# An antibody meets a tyrosine among charged helices

A lone tyrosine, set on a strand, distinguished a site otherwise built from loops and from helices rich in charged residues. The site belonged to an antibiotic biosynthesis monooxygenase family protein from Allomuricauda, and the binder was an antibody Fv.

Target: MHVVIYEFEVKTGVDNKFKEAWEKLTKAYLDHAGSYGSRLHKCHNRNYIAYAQWPSKESHAIARRKLTNKSRSLLDELRSTCSNVKILCQLEVLKDYLVHS

Starting antibody: VH: EVQLQESGPSLVKPSQTLSLTCSVTGDSITNYNWSWIRKFPGNKLEYMGYIHSTGVTYYHPSLKSRISITRDTSKNQHYLQLSSVTTEDTATYYCANWALAYWGEGTLVTVSA VL: DIVLTQSPATLSVTPGDSVSLSCRASQSVSKLLHWYQQKSHESPRLLIKYASESLSGIPSRFSGSGSGTDFTLSINSVETEDFGMYFCQQRASLPRTFGGGTKLEIK

A model of the two together, with the target as the first chain:
């Protein structure tokens, strides 16, 4: 299982638009690209961090090509709410002790 | 319009391998990720597994020793194989896309001596 | 495995009645809960995705609600074509699992 960690620097005053766009895009990846899902987190420094799971590094690498034309506009919508978007790191899961409740 | 059709034998003997084909029309199978699902007598649905467009597979843990999902992109088909079947594998078998939004018509497979 | 418990098992109604079908998950599935309809001799049909999202071609009388462990499918003013089986399905954990179903039948 492959993991990608994203950081989003969101423009002032558009946090709700960002969260809505992120959710729509995440569902598009779940629907069309075989994503194993993602979790969005708020940092103390006003940035957002997403933890995204994928079947493999390759499945993530081709994910954008699996989106429809309508869903590609969601990428532009998301970017329009951000001053910066970057991948912090890419990870392989080794041990998993997460608790689900 | 993407269309899915299951095919294969409707009767399989115990201990044999159940083999089904999902034929896809209307688009290339490489543009989608594909699932197999079965419905037992009594309306119980079980998600059996999938194949990603990259070829990565996932199998239900209870089936992992007996199941194989493969594809042939030149024929635009993907396949289910379930080995060492018993009467408990009698079910209607469906192919579907990853999101389970497009389903085949289903094919009843009976496992009987 | 996440167990999805649907209730009631059978719901007998008259056309025009409004009904609610329940799905409870053994652990949180967030919003990753989907609803299917299956009529006799047909394949499952996706009605609601992500707990509450409507789909093109699905009548507006179908709606979904819930998050976490408790989910509801609502049908406002049941029509004769709505009779059949209804299943919930989760995608929050592998293996993906279905509920046992609710049969909606004419009273």
């Amino acid at each position: 299982m492959h993991v990608v960690i994203y950081e989003f620097e969101v423009k002032t005053g558009v946090d709700n638009k960002f969260k809505e766009a992120w959710e729509k895009l995440t569902k598009a990846y779940l629907d069309h690209a075989g994503s194993y899902g993602s979790r969005l987190h708020k940092c103390h420094n006003r940035n957002y961090i997403a933890y995204a799971q994928w079947p493999s590094k390759e499945s993530h690498a081709i994910a954008r090509r699996k989106l429809t034309n309508k869903s590609r506009s969601l990428l532009d919508e998301l970017r329009s709410t951000c001053s910066n978007v970057k991948i912090l790191c890419q990870l392989e899961v080794l041990k998993d002790y997460l608790v689900h409740s | 319009e993407v269309q899915l059709q299951e095919s294969g034998p409707s009767l399989v003997k115990p201990s044999q391998t159940l083999s089904l084909t999902c034929s896809v029309t209307g688009d290339s199978i490489t543009n989608y990720n594909w699932s197999w699902i079965r419905k037992f007598p009594g309306n119980k649905l079980e998600y059996m597994g999938y194949i990603h467009s990259t070829g990565v597979t996932y199998y239900h843990p209870s089936l992992k020793s007996r199941i194989s999902i493969t594809r042939d992109t030149s024929k635009n088909q993907h396949y289910l194989q379930l080995s060492s079947v018993t009467t408990e594998d009698t079910a209607t078998y469906y192919c579907a896309n990853w999101a389970l939004a497009y389903w085949g018509e289903g094919t009843l497979v009976t496992v009987s001596a | 495995d996440i167990v999805l418990t649907q209730s009631p098992a059978t719901l007998s109604v008259t056309p025009g009645d409004s009904v609610s079908l329940s799905c409870r998950a053994s652990q949180s599935v967030s919003k990753l809960l989907h609803w299917y309809q299956q009529k006799s001799h047909e394949s499952p049909r996706l009605l609601i995705k992500y707990a509450s999202e409507s789909l093109s071609g699905i009548p507006s009388r179908f709606s979904g609600s819930g998050s976490g462990t408790d989910f509801t499918l609502s049908i406002n003013s049941v029509e004769t074509e709505d009779f059949g089986m209804y299943f919930c399905q989760q995608r929050a954990s592998l293996p993906r699992t279905f509920g046992g179903g609710t049969k909606l039948e004419i009273k």

Every structure and binding verdict here came from prediction, not measurement. Antibody residues are marked heavy or light and numbered sequentially along each chain.

In the starting model, that tyrosine, target Y36, lay against heavy Y50, heavy W98 and light L94. Light K49, Y50 and E53 met the helix bearing target K27, L30 and D31, while the first two heavy-chain binding loops, CDR-H1 and CDR-H2, reached the helix running from target E58 to K66. Each design was made from the running best, initially the starting antibody, and compared with it.

## 1. Heavy Y50L and light L32F/L94F

Heavy Y50 had hydrogen-bonded to target Y36 and, like light L94, rested against it; light L32 had grazed target L30. Predicted binding was sharply reduced, and no reliable pose emerged. Losing the tyrosine pairing may have contributed, although the mutations were not separated.

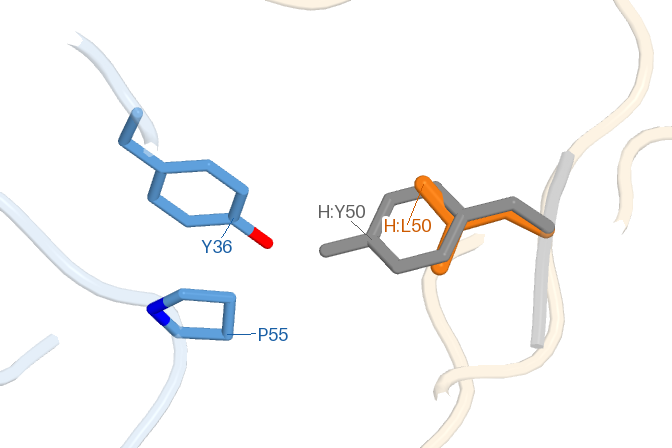
Heavy Y50L is overlaid on the earlier pose beside target Y36 and P55, with the old side chain gray, the new one orange and target residues blue. Each close-up shows one of several predicted models, with close polar atoms joined by dashes; only those that persist from model to model count as bonds in the text.

## 2. Light E53W

Tryptophan replaced a CDR-L2 glutamate that had lain against target K27 and formed a salt bridge with it. The calculation strongly disfavored the mutation. The pose was uncertain, but a neutral indole probably could not make up for the lost charge pair.

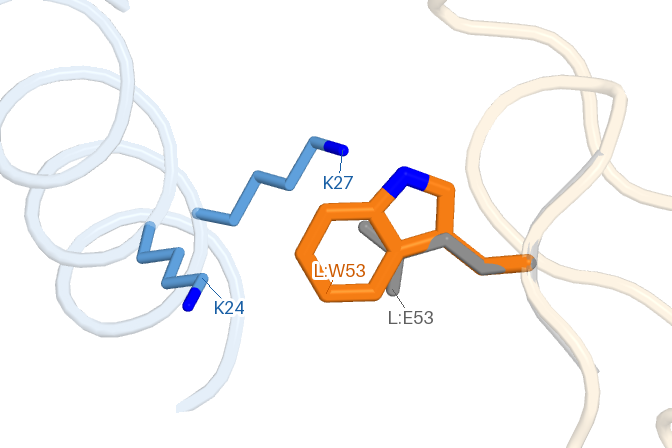
Light E53W is overlaid on the earlier pose near target K24 and K27.

## 3. Heavy T30D and light Y50V/E53W

Heavy T30 had made a backbone hydrogen bond to target K66. Light Y50 had covered target K27, L30 and D31, beside the salt bridge of light E53. Predicted binding fell steeply, leaving no dependable pose. Light E53W had been damaging alone, so the cost of its companions remained unknown.

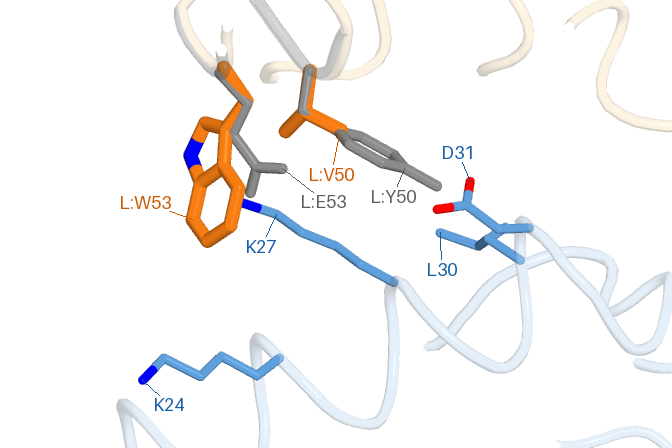
Light Y50V/E53W is placed on the earlier pose with target K24, K27, L30 and D31.

## 4. Heavy N33D/T54N and light L94Y

Heavy N33 had skimmed target H32, A33 and G34, heavy T54 had pressed against target E58 and I62, and light L94 had met target Y36. The design was disfavored by the calculation.

Heavy D33 gained a salt bridge to target K66, light Y94 kept the tyrosine contact, and light R91 hydrogen-bonded to the backbone of target L30. However, heavy N54 made only glancing contacts, and heavy T30 and H52 lost their hydrogen bonds to the target. These losses apparently outweighed the gains.

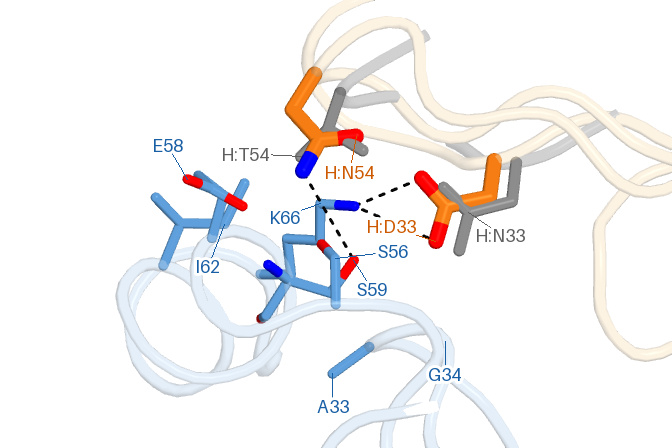
Heavy N33D/T54N appears with target residues including A33, E58, I62 and K66.

## 5. Heavy H52N/S53T/A99V

Heavy H52 had hydrogen-bonded to the backbone of target A33 and touched target S59. Heavy S53 had hydrogen-bonded to target K66, and heavy A99 had sat against target D31. A large reduction in predicted binding followed. The shorter asparagine may have missed its partner, or the added bulk may have crowded the site; the pose was too uncertain to tell.

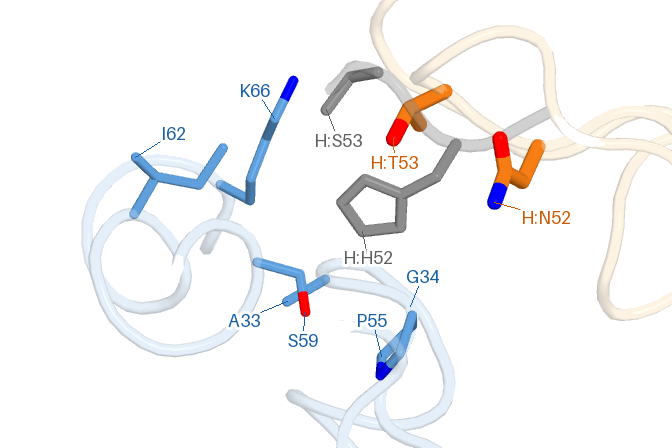
Heavy H52N/S53T appears with target residues including A33, S59 and K66.

## 6. Heavy Y32F

This mutation removed the hydroxyl from a CDR-H1 tyrosine that had scarcely reached target K66. Predicted binding was essentially unchanged, and the mutation was not kept. Phenylalanine made the same faint contact, suggesting that the hydroxyl contributed little.

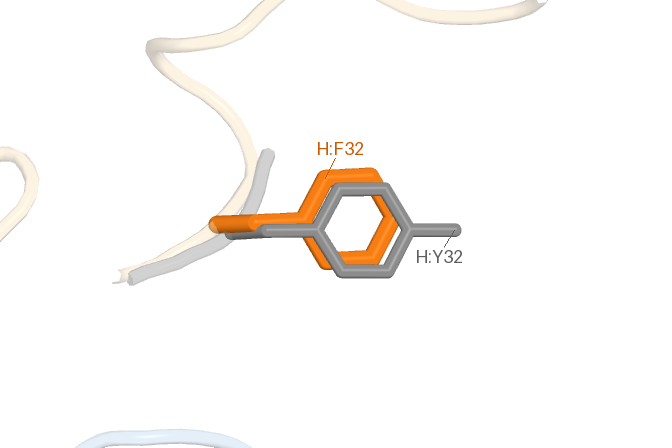
Heavy Y32F is shown with no target residue close enough to draw.

## 7. Light E53M

Methionine took the place of the glutamate paired with target K27. It was heavily disfavored by the calculation and yielded no trustworthy pose. Since a flexible neutral chain fared as poorly as bulky tryptophan, loss of the negative charge was the likeliest common cause.

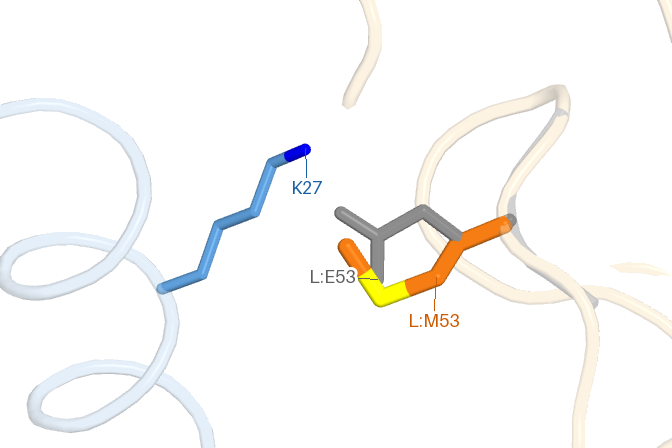
Light E53M is overlaid on the earlier pose beside target K27.

## 8. Heavy T30S

Serine replaced the threonine whose backbone had bonded to target K66. The calculation showed no clear preference, and the running best stood. The bond survived, as suited an interaction needing no particular side chain, and light R91 gained a hydrogen bond to the backbone of target L30.

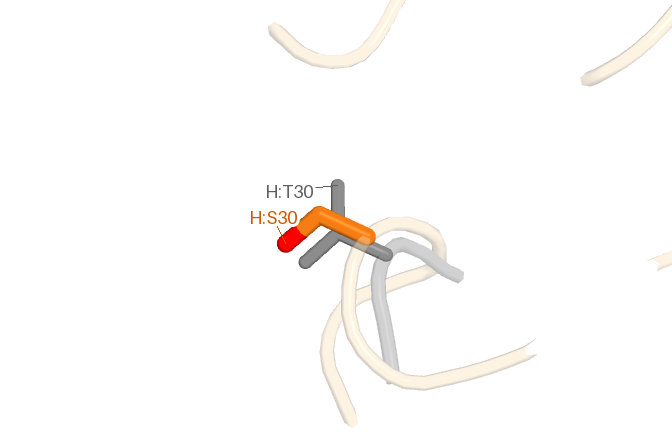
Heavy T30S is shown with no target residue within drawing range.

## 9. Heavy H52T/A99R and light K49Y

Heavy H52 had bonded to the backbone of target A33. Target D31 had touched heavy A99 and formed a salt bridge with light K49, a framework residue. Predicted binding was greatly reduced, with no reliable pose. Arginine could in principle have replaced the lost positive charge, but it did not rescue this combination.

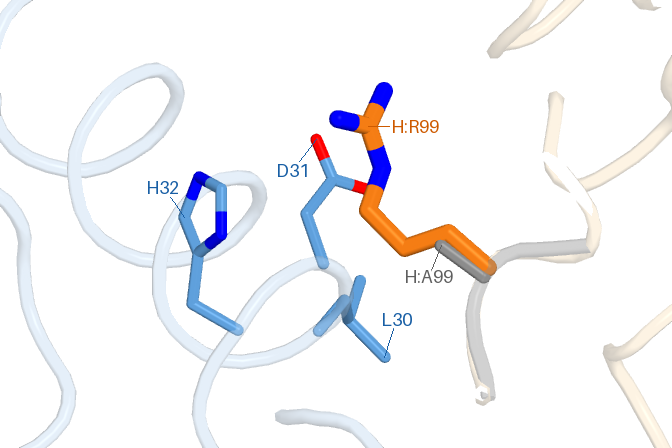
Heavy A99R is placed on the earlier pose near target L30, D31 and H32.

## 10. Heavy S53Q

Glutamine lengthened a CDR-H2 side chain that had hydrogen-bonded to target K66. Predicted binding stayed about level, so serine was retained. The glutamine leaned on target I62 instead, and heavy T30 also lost its bond to target K66. New packing may have offset the missing hydrogen bonds.

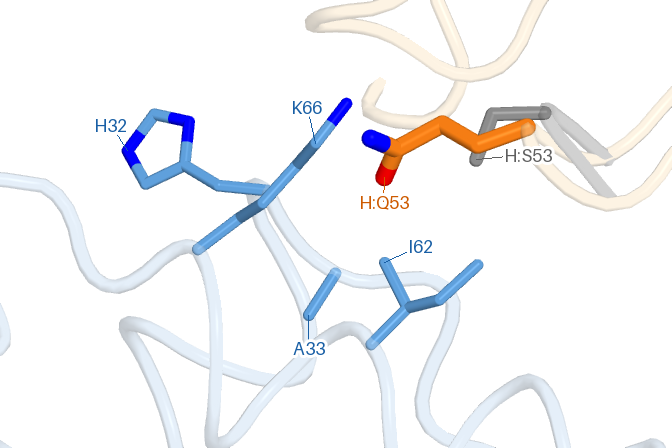
Heavy S53Q appears with target H32, A33, I62 and K66.

## 11. Light Y50H

This CDR-L2 tyrosine had spanned target K27, L30 and D31, hydrogen-bonding to the lysine's backbone and to the aspartate. Histidine was strongly disfavored by the calculation. Its contacts were uncertain, but the smaller, more polar ring probably could not supply both the reach and the packing.

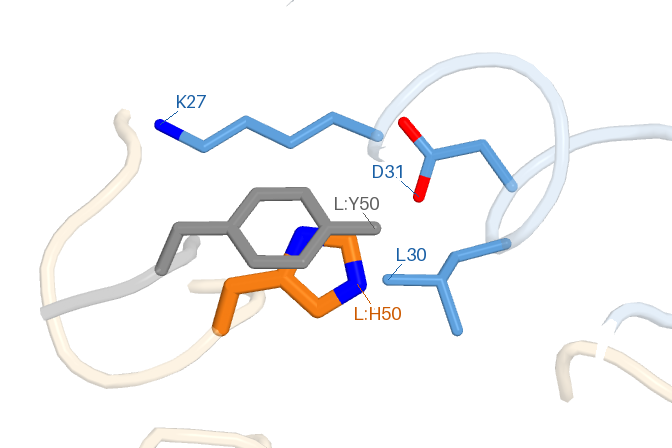
Light Y50H appears beside target K27, L30 and D31.

## 12. Heavy T54N

Asparagine, this time alone, replaced the threonine lying against target E58 and I62. Predicted binding dropped sharply, and the pose was unresolved. An amide probably suited the isoleucine's nonpolar surface less well than threonine's methyl group did. The milder loss in design 4 suggested some compensation by the other mutations there.

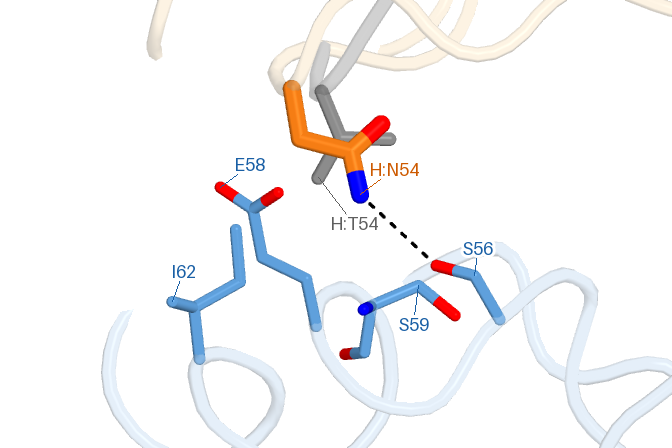
Heavy T54N appears with target S56, E58, S59 and I62.

## 13. Heavy Y50K/S53Y and light S28E

Heavy Y50 and S53 had hydrogen-bonded to target Y36 and K66, respectively, while light S28 had brushed target S101. The calculation disfavored this design by a wide margin and gave no firm pose. Removing the aromatic partner of target Y36 was again a plausible but unproven cause.

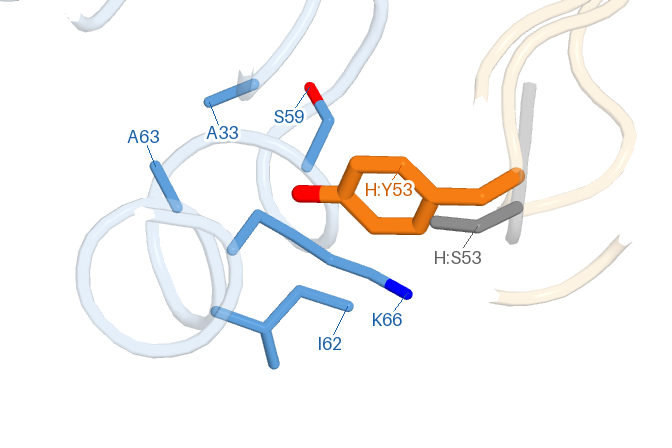
Heavy S53Y appears with target A33, S59, I62, A63 and K66.

## 14. Light Q27N

This mutation shortened a CDR-L1 glutamine in marginal contact with target H100. It left predicted binding practically unchanged and was set aside. The contact remained faint, although light S28 settled against target S101, so this edge of the site seemed to matter little.

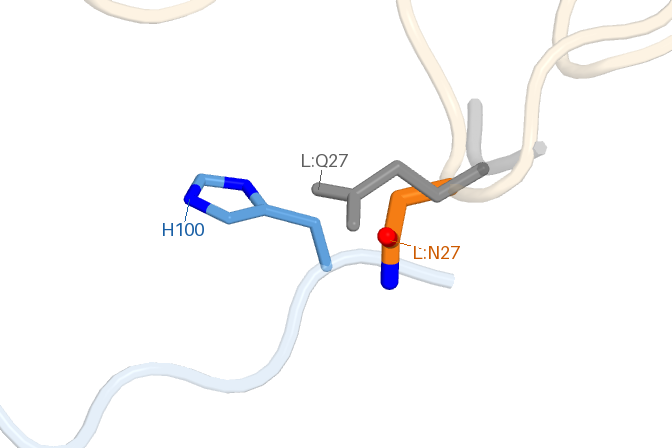
Light Q27N appears near target H100.

## 15. Heavy Y50R/S53R and light Y50L

Arginines replaced the heavy-chain partners of target Y36 and K66, and leucine replaced the light-chain tyrosine covering target K27, L30 and D31. Predicted binding was severely reduced. Without a credible pose, the loss of two aromatic rings and repulsion from target K66 remained possible explanations only.

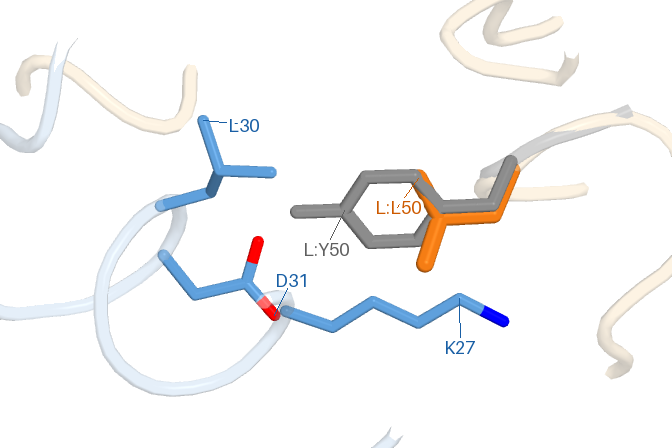
Light Y50L is overlaid on the earlier pose with target K27, L30 and D31.

## 16. Heavy S53V

Valine removed the hydroxyl that had bonded to target K66. The calculation neither favored nor disfavored it, and the starting antibody remained the running best. Valine rested on target I62, while light S28 gained contact with target S101 and light R91 bonded to the backbone of target L30. As with glutamine, packing seemed an even trade for the hydrogen bond.

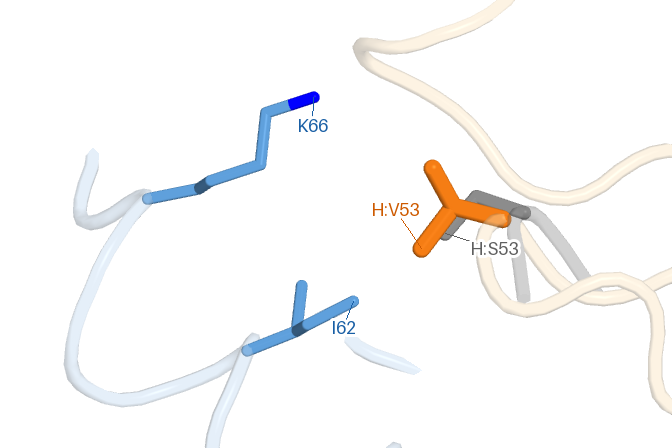
Heavy S53V appears beside target I62 and K66.

## 17. Heavy T30S/A101E and light S30N

Heavy T30 had bonded through its backbone to target K66; heavy A101 in CDR-H3 and light S30 in CDR-L1 had made no lasting target contact. Predicted binding improved, and all three mutations entered the running best.

The backbone bond persisted and light R91 bonded to the backbone of target L30, but heavy E101 and light N30 found no steady partner. The same bonds had appeared without benefit in design 8, so the contacts did not explain the gain.

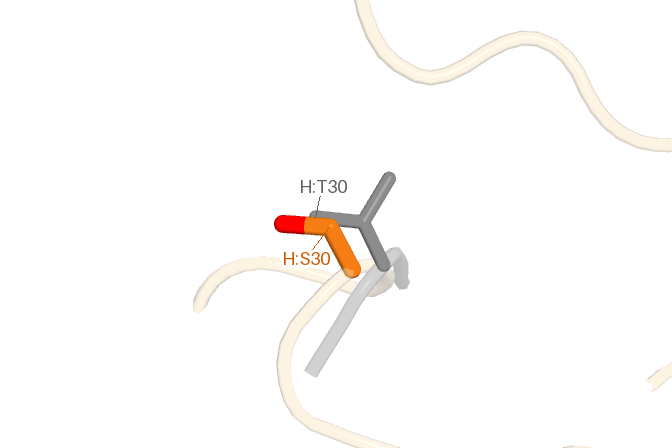
Heavy T30S is shown with no target residue near enough to include.

## 18. Heavy T54V

On the new running best, valine replaced the threonine touching target E58 and I62, exchanging a hydroxyl for a methyl. The calculation favored the mutation, and it was kept.

Valine lay against target E58, S59 and I62. Heavy N33 and the backbone of heavy Y32 gained hydrogen bonds to target K66, and light E53 gained packing against target K27, while light R91 lost its hydrogen bond to target L30 and a salt bridge to target D31. Taken with the asparagine result, this suggested a preference for a compact, branched, nonpolar side chain.

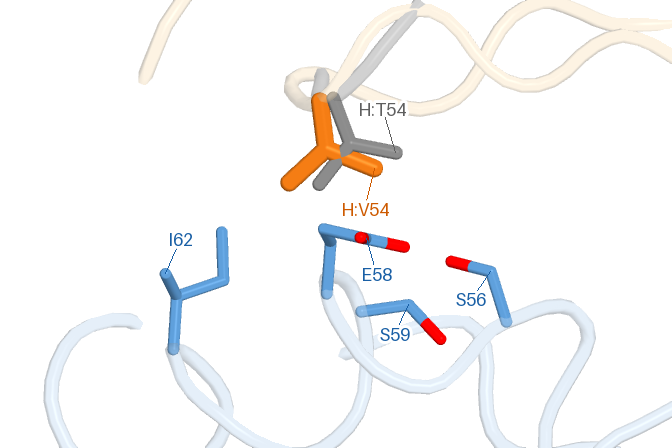
Heavy T54V appears with target S56, E58, S59 and I62.

## What the predictions favored

The overall best was design 18, carrying heavy T30S/T54V/A101E and light S30N, with predicted binding greatly improved over the start.

Final antibody: VH: EVQLQESGPSLVKPSQTLSLTCSVTGDSISNYNWSWIRKFPGNKLEYMGYIHSVGVTYYHPSLKSRISITRDTSKNQHYLQLSSVTTEDTATYYCANWALEYWGEGTLVTVSA VL: DIVLTQSPATLSVTPGDSVSLSCRASQSVNKLLHWYQQKSHESPRLLIKYASESLSGIPSRFSGSGSGTDFTLSINSVETEDFGMYFCQQRASLPRTFGGGTKLEIK

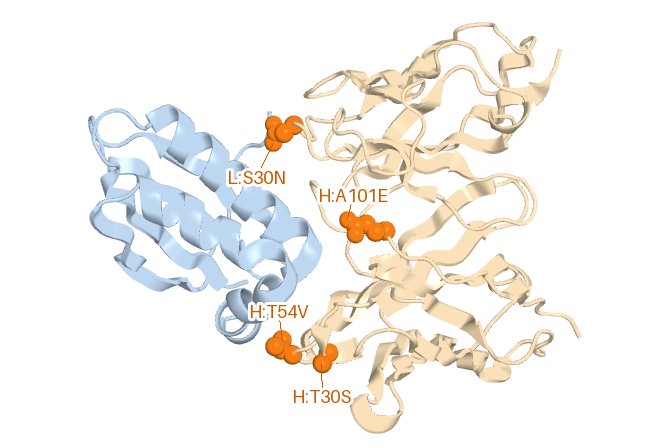
The final complex is shown with the target pale blue, the antibody pale orange and the mutated side chains as orange spheres.

On the helix bearing target K27 and D31, the predictions favored glutamate at light 53 and tyrosine at light 50, both supported by single mutations. Light K49 and the small heavy A99 completed the contacts with target D31, but were changed only in combinations. Heavy E101 ended up near that aspartate's like charge, so its own value was doubtful.

Around target Y36, the favored designs retained aromatic heavy Y50 and W98 and nonpolar light L94, with heavy W98 and H52 hydrogen-bonding to the target backbone. None of these positions was tested alone.

Against target I62, the predictions favored valine at heavy 54, with hydrogen-bond acceptors from CDR-H1 gathered around target K66. Heavy 53 was more forgiving, accepting serine, glutamine or valine. The clearest changes to avoid were neutralizing light E53, shrinking the ring of light Y50 and placing a polar amide at heavy 54.